# Redesigning a minibinder against a DUF4178 protein

The target, a DUF4178 domain-containing protein from Planctomycetia: MFDFLFRRGNPTNDWQRSAHLSLSASLDVPEFKGLPLGASFDRVSELGRDDAVEFGSHCYYDLGVAIERSNENSISGFTIVLLDEEGDKFQPYRGELLWQGEPLDYLQLTQENLAETLGEWYWIDTDEDESIIFYEFPSHEIQIELTLSGHIKRFLVYQEAMLADPQQWDSYGITKPWIND

The starting 74-residue binder: GFYDLEDLFEQYSGFDPRANRRLYQEAVRIKRRYNKLIAGIERGDGRSYDDYERDYLDIRRDFFDWRDDYRRAQ

Predicted structure:
Amino acid sequence: MFDFLFRRGNPTNDWQRSAHLSLSASLDVPEFKGLPLGASFDRVSELGRDDAVEFGSHCYYDLGVAIERSNENSISGFTIVLLDEEGDKFQPYRGELLWQGEPLDYLQLTQENLAETLGEWYWIDTDEDESIIFYEFPSHEIQIELTLSGHIKRFLVYQEAMLADPQQWDSYGITKPWIND
Amino acid sequence: GFYDLEDLFEQYSGFDPRANRRLYQEAVRIKRRYNKLIAGIERGDGRSYDDYERDYLDIRRDFFDWRDDYRRAQ
Repeated sequence: MFDFLFRRGNPTNDWQRSAHLSLSASLDVPEFKGLPLGASFDRVSELGRDDAVEFGSHCYYDLGVAIERSNENSISGFTIVLLDEEGDKFQPYRGELLWQGEPLDYLQLTQENLAETLGEWYWIDTDEDESIIFYEFPSHEIQIELTLSGHIKRFLVYQEAMLADPQQWDSYGITKPWIND
Repeated sequence: GFYDLEDLFEQYSGFDPRANRRLYQEAVRIKRRYNKLIAGIERGDGRSYDDYERDYLDIRRDFFDWRDDYRRAQ
């Protein structure tokens, strides 16, 4: 009964998961299942009904992914979960993850080898619980959440960069902006 | 009780992530902490009422600080 109230207006309510679901995401293109950011959210219908919605992100716990849906019903971002320390709901993502068109060995990736593998980030923000590493592209942003010991928890990919003008980066203390390929 | 924040989070569930990415992420992180607290209470993980209350009050304070920032940005 109350599940109906929490799911009102959720487009995934009647979606059926594909029997042949195969997951792939690209961090730097960026794409989820070959779909660019800005594509219609309805095009991920193969994922089936979501398990929950958190602030516009449709969560698929057993797949280790969440798909952000904008108010315009577009794919505005996605999250790849490797470790869910805040809860025990997400299973680790097991699909393909691409960087510059090549498979990323994300099980071996840590903060220690991240720059060698992905290049220099423009900012790292560390608090008492985690570190977040930021990669900026002209039209999207990648955030990588890590444990304080350097283990990757999540890759987050968002449609819009926080700072679109590189000259504004000095006001945030950023001295080496990401230079898109 | 500990569930009072559910209605408040719902009031802001329509926040457009593209409008202010930093504020959006802060709200998401506060909600994750709250969901973890509620899950622990419902599982009966053995913590005392005072332990739960301390976490709840910390989360509640952070939520209202966030709400002030959100209102200021509107």

The site is a sheet and its adjoining loops, where target F55, Y158 and M162 lie among glutamates, including E54, E68, E86, E145 and E160. The binder faces it mainly with helix 2 and the preceding loop. All structures and binding outcomes here are computed predictions, not experimental observations.

Every change is made in the binder. Each variant is compared with the parent sequence, the best design up to that point.

## Y24→I/K31→Y

Predicted binding is essentially unchanged by Y24→I/K31→Y, and neither change is kept. In helix 2, Y24 lies against target F55 and hydrogen-bonds to its backbone, whereas isoleucine only grazes it. Y31 gives up the lysine's salt bridge to target E54 but touches target F2 as well as F55. The new aromatic contact may offset the lost polar ones.

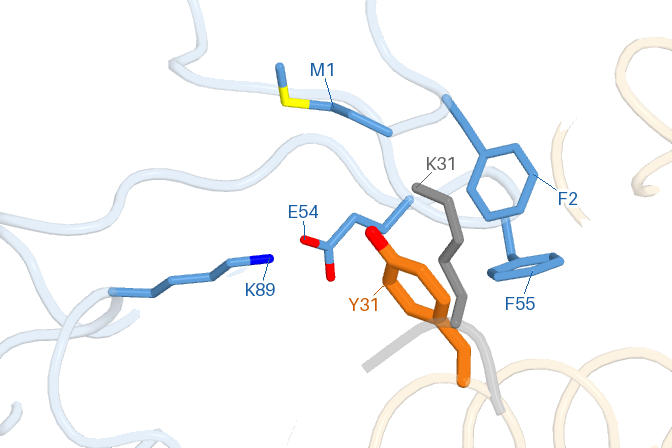
K31→Y near target F2, E54 and F55, with the old side chain gray, the new one orange and target residues blue. Each close-up shows one of several predicted models, with close polar atoms joined by dashes; the description keeps to bonds found in a majority of the models.

## E10→R/Q25→R/K31→R

The E10→R/Q25→R/K31→R variant is expected to be a weaker binder and is dropped. In the parent sequence, E10 has no steady partner, Q25 hydrogen-bonds to target Q143 and rests on Y158, and K31 pairs with target E54. The variant cannot be placed reliably, so the cause is unknown, but adding positive charge is evidently not enough on this acidic surface.

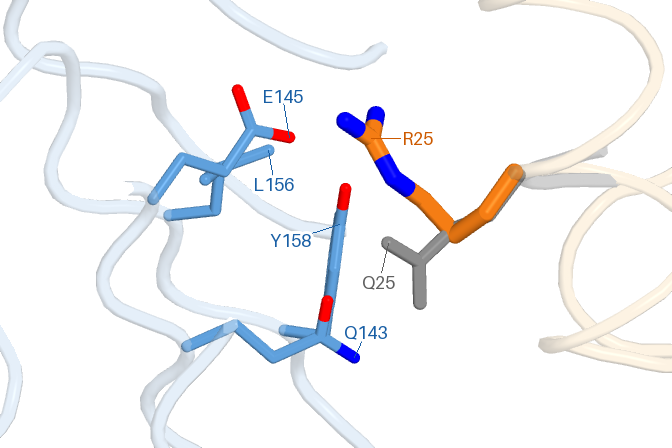
Q25→R, laid onto the earlier pose, near target Q143, E145 and Y158.

## R18→M/R21→L/R32→Y

With R18→M/R21→L/R32→Y, predicted binding is sharply reduced, and the parent sequence stays. Each arginine forms salt bridges with the target: R18 with E72 and E160, R21 with E68, and R32 with E145. Uncharged replacements cannot supply these, which probably explains the loss, although the variant's pose is too uncertain to show it.

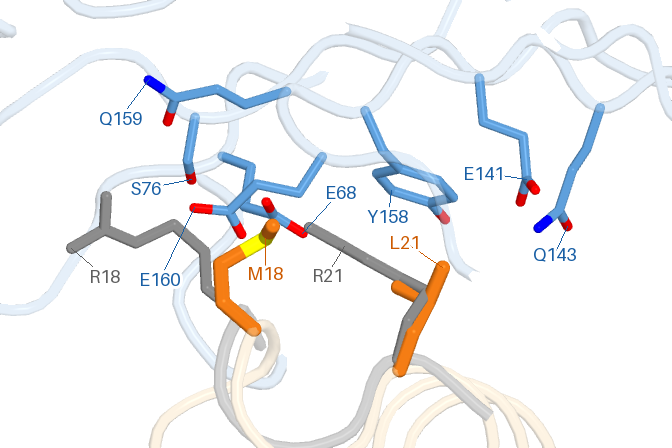
R21→L and R18→M, laid onto the earlier pose, near target E68, S76, Y158 and E160.

## D7→E/R22→K/Y24→Q

D7→E/R22→K/Y24→Q improves predicted binding and becomes the parent sequence. Position 7 remains off the interface, K22 touches target M162 as arginine did, and Q24 preserves both the packing and the backbone hydrogen bond at target F55.

The new contacts arise in the binder's loop, where S13 forms backbone-to-backbone hydrogen bonds with target F55 and G56, and F15 meets F55. The slimmer glutamine may let this loop settle closer, though no change is tested alone here.

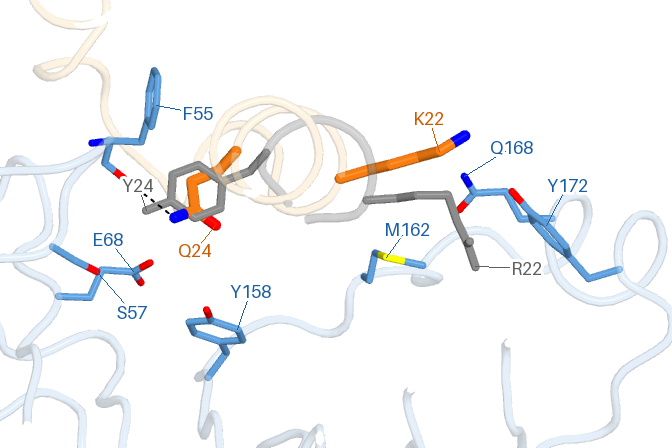
Y24→Q and R22→K near target F55, E68, Y158 and M162.

## V28→I

V28→I leaves predicted binding about the same and is not adopted. Isoleucine, larger by one methylene, sits against target F55 as valine does. Binder K31 loses its contact with that ring, and binder D45 comes near the like-charged target E86. Either branched hydrophobic residue seems to fit.

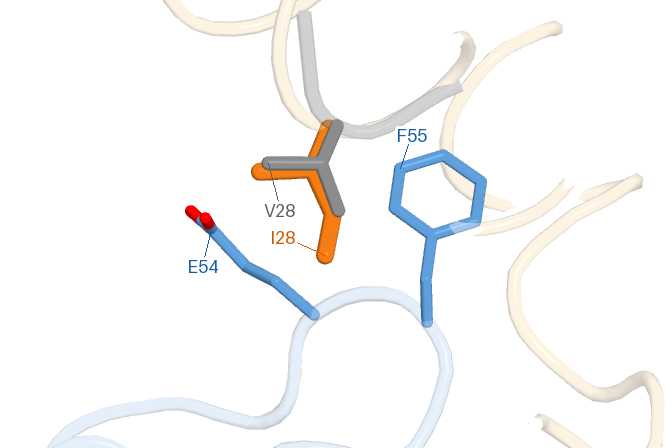
V28→I beside target E54 and F55.

## Q11→E/G40→R

For Q11→E/G40→R, predicted binding is much as before, so the parent sequence is retained. E11 in helix 1 brushes target F6, where glutamine had no steady contact. R40, like glycine, only skims target E86, forming no salt bridge despite the opposite charges.

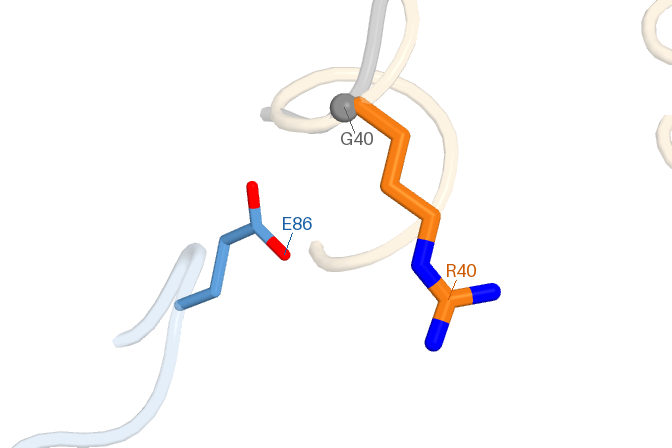
G40→R near target E86.

## Q24→A

The Q24→A variant is expected to be a weaker binder and is discarded. Alanine reaches neither the ring nor the backbone of target F55, and binder S13 loses its hydrogen bond to target G56. This single change shows that glutamine contributes, apparently both directly and by steadying the neighboring loop.

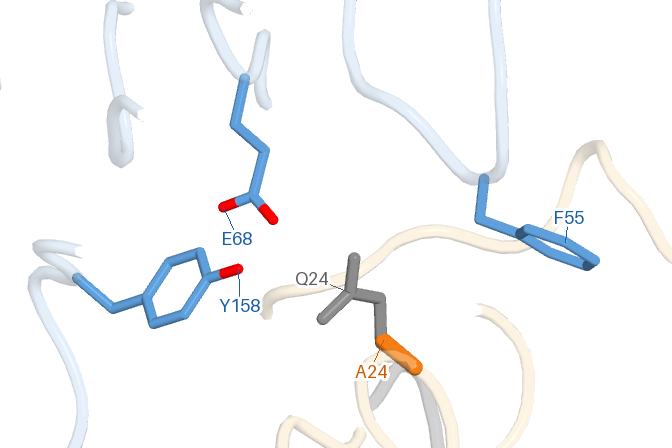
Q24→A near target F55, E68 and Y158.

## F15→M

Predicted binding is improved by F15→M, which is carried forward. Both side chains at this loop position lie against target F55, so the contacts do not explain the gain. Flexible methionine may fit around the ring more easily than a second rigid ring does.

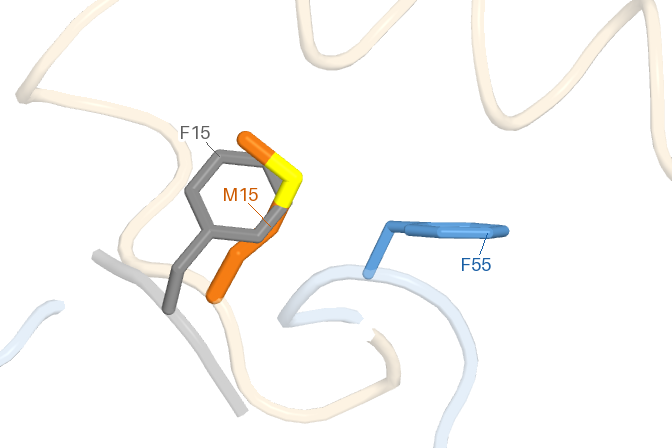
F15→M beside target F55.

## R29→H/G40→R

R29→H/G40→R is expected to be a stronger binder and replaces the parent sequence. By this stage R29 touches target I132, hydrogen-bonds to Q143 and forms a salt bridge with E145. Histidine keeps just a hydrogen bond to E145. R40 stays at the fringe of target E86, while binder K31 gains packing against target E54.

G40→R was part of a neutral pair earlier, which points toward H29 without isolating it. The contacts give no clear reason for the improvement.

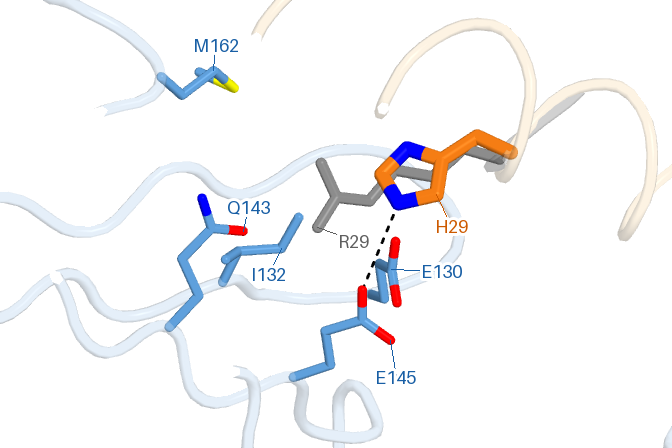
R29→H near target I132, Q143 and E145.

## E10→G/V28→T/N35→E

E10→G/V28→T/N35→E reduces predicted binding and is rejected. Glycine removes the contact E10 now makes with target F6, and polar threonine hardly reaches target F55. N35 lay against target G87, but E35 puts negative charge beside target E54. Binder R21 also loses a salt bridge to target E160. Poorer packing and charge repulsion could both contribute.

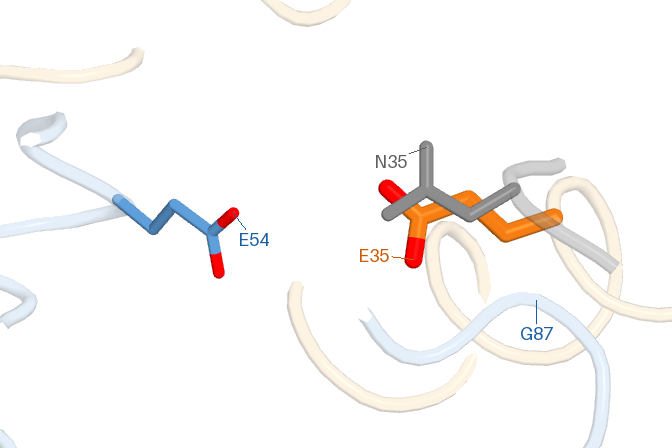
N35→E near target E54 and G87.

## Q11→E/K22→R/V28→I

The Q11→E/K22→R/V28→I variant is expected to be a stronger binder, and all three changes are kept. E11 has no steady contact, the restored R22 touches target M162 more lightly than lysine, and I28 maintains the packing against target F55.

Binder Q24 gains a hydrogen bond to target E68, a possible source of the benefit. V28→I alone was neutral in an earlier parent sequence, so its value may depend on its surroundings.

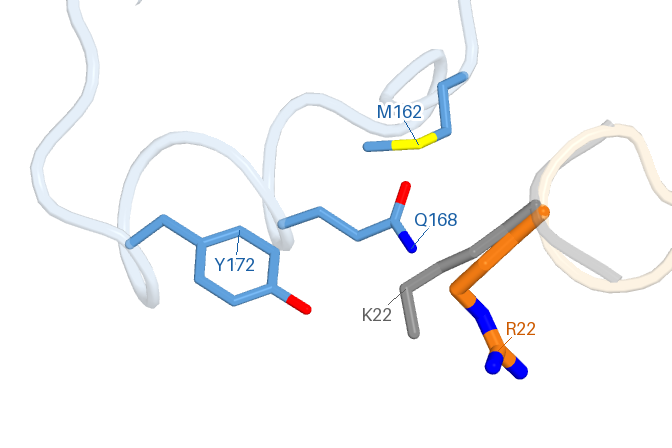
K22→R near target M162, Q168 and Y172.

## E10→H/D16→N/I28→Y

Predicted binding is greatly reduced by E10→H/D16→N/I28→Y, which is set aside. H10 still meets target F6. N16 stays against target N71 but loses the aspartate's hydrogen bond to its backbone. Y28 leaves target F55 to hydrogen-bond with R154, and binder Q24 loses its packing on F55 too. Tyrosine is plausibly too large for the space beside that ring, although the loop change may share the cost.

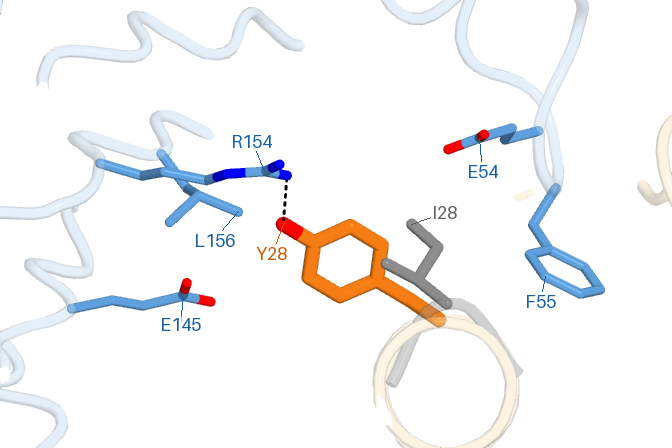
I28→Y near target E54, F55 and R154.

## R21→Q/R40→K/F63→E

R21→Q/R40→K/F63→E is expected to be a much weaker binder and is not kept. R21 bridges target E68 and E160, whereas neutral glutamine makes hydrogen bonds around target S76, Q159 and E160. In helix 3, replacing F63 with glutamate removes a hydrophobic contact with target F55.

The binder shifts, and S13 loses its backbone bonds to target F55 and G56. K40 finds a salt bridge to target D129, but this apparently cannot repay losses at the center of the site.

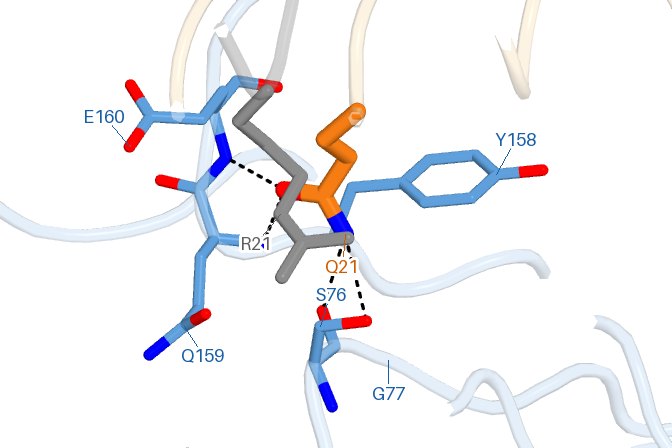
R21→Q, with the old binder laid onto the new pose, near target S76, Y158, Q159 and E160.

## H29→R/R40→G/R43→D

With H29→R/R40→G/R43→D, predicted binding is reduced, so the parent sequence stands. R29 recovers its contacts with target I132, Q143 and E145, and position 40 remains marginal. D43 forfeits the salt bridge between R43 and target E86. That charge reversal is a likely cost, but the variant also undoes a previously favorable pair of changes.

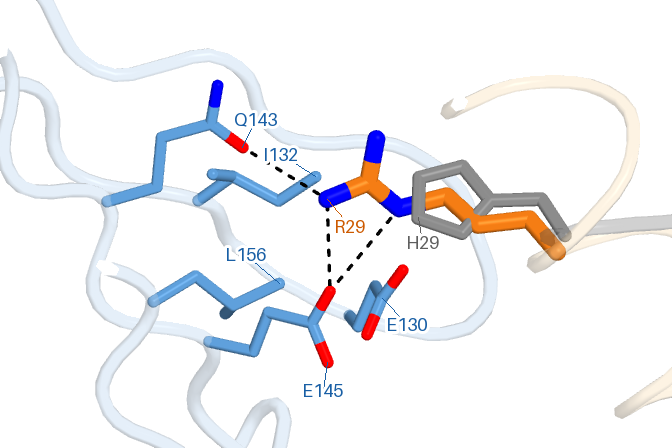
H29→R near target I132, Q143 and E145.

## A39→N

A39→N yields what is expected to be a weaker binder, and alanine is retained. Its methyl group in helix 2 rests against target E86, while asparagine loses that contact and only brushes target G87. A small side chain seems to fit this loop better, and asparagine is also less favorable in a helix.

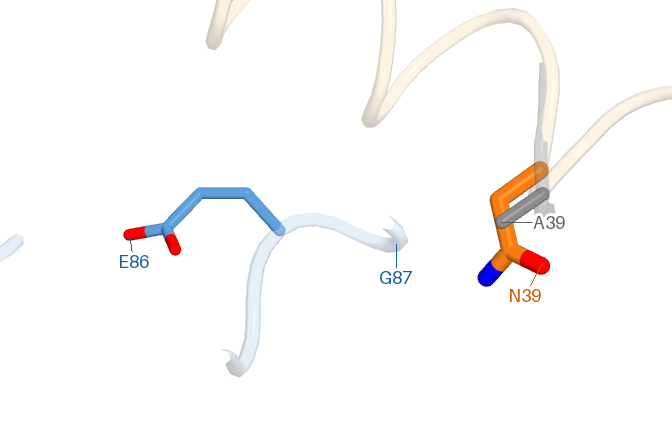
A39→N near target E86 and G87.

## P17→V

P17→V sharply reduces predicted binding and is abandoned. Proline nestles against target G56, E68 and R69, but valine touches F55 instead. The surrounding binder loop is disturbed: S13, M15 and D16 lose packing with target V53, F55 and N71, respectively, and R18 approaches the like-charged target R69. Proline's ring restricts the backbone and probably holds this loop in a shape that fits.

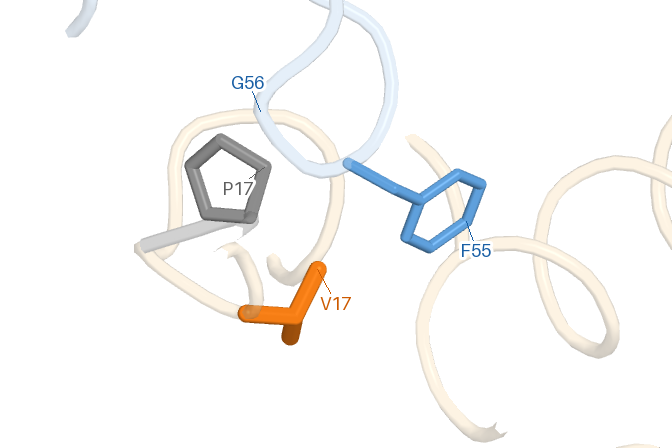
P17→V, with the old binder laid onto the new pose, near target F55 and G56.

## S13→D/Q24→Y/Q25→R

The S13→D/Q24→Y/Q25→R variant is expected to be a weaker binder and is not adopted. D13 keeps the backbone bond to target G56 but loses the one to F55. Y24 lies against target F55 and Y158 without glutamine's hydrogen bonds to F55 and E68. R25 still bonds to target Q143, and exchanges contact with M162 for a salt bridge to E145. The lost hydrogen bonds appear to outweigh the new charge pair.

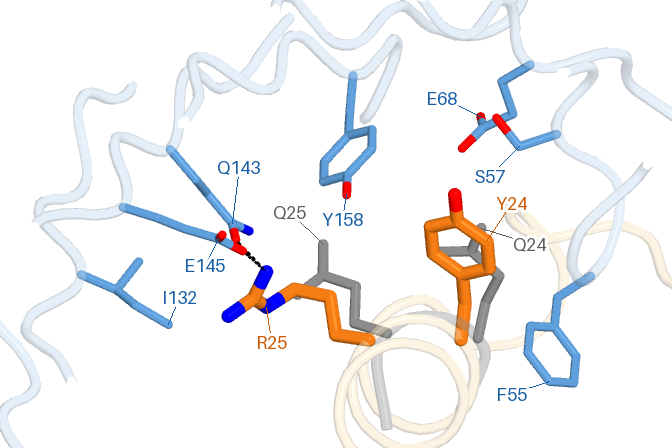
Q25→R and Q24→Y near target F55, E68, Q143, E145 and Y158.

## The final design

The best design comes from the Q11→E/K22→R/V28→I variant: GFYDLEELFEEYSGMDPRANRRLQQEAIHIKRRYNKLIARIERGDGRSYDDYERDYLDIRRDFFDWRDDYRRAQ

Relative to the start, it carries D7→E/Q11→E/F15→M/Y24→Q/V28→I/R29→H/G40→R. It is expected to be a much stronger binder, and its interface is modelled with confidence.

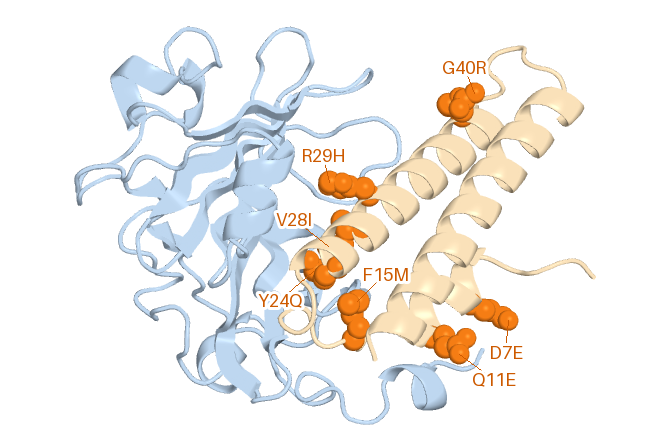
The final complex, with the target pale blue, the binder pale orange and side chains that differ from the start as orange spheres.

## What this target wants from a binder

The predictions favor a close, largely hydrophobic enclosure of target F55, built from binder F9, Y12, M15, A27, I28 and F63. Methionine is preferred to phenylalanine at 15, and valine or isoleucine suits 28. Glutamine at 24 combines packing with hydrogen bonds to target F55 and E68. The binder's loop does best with proline at 17 and with the S13 backbone bonded to target F55 and G56.

Around this center, the predictions favor positive side chains that reach particular target glutamates: R18 to E72 and E160, R21 to E68 and E160, K31 to E54, R32 to E145, and R43 to E86. Neutral hydrogen bonders, Q25 and H29, serve target Q143 and E145, and small alanine fits at 39. Much of this support comes from combined changes or from contacts alone.

Single changes argue most directly against alanine at 24, valine at 17 and asparagine at 39. Combined changes also warn against removing the paired arginines, placing threonine or tyrosine at 28, and introducing acids at 35, 43 or 63. Extra arginines do not reliably improve predicted binding, and a new salt bridge seems a poor trade for a disturbed fit around target F55.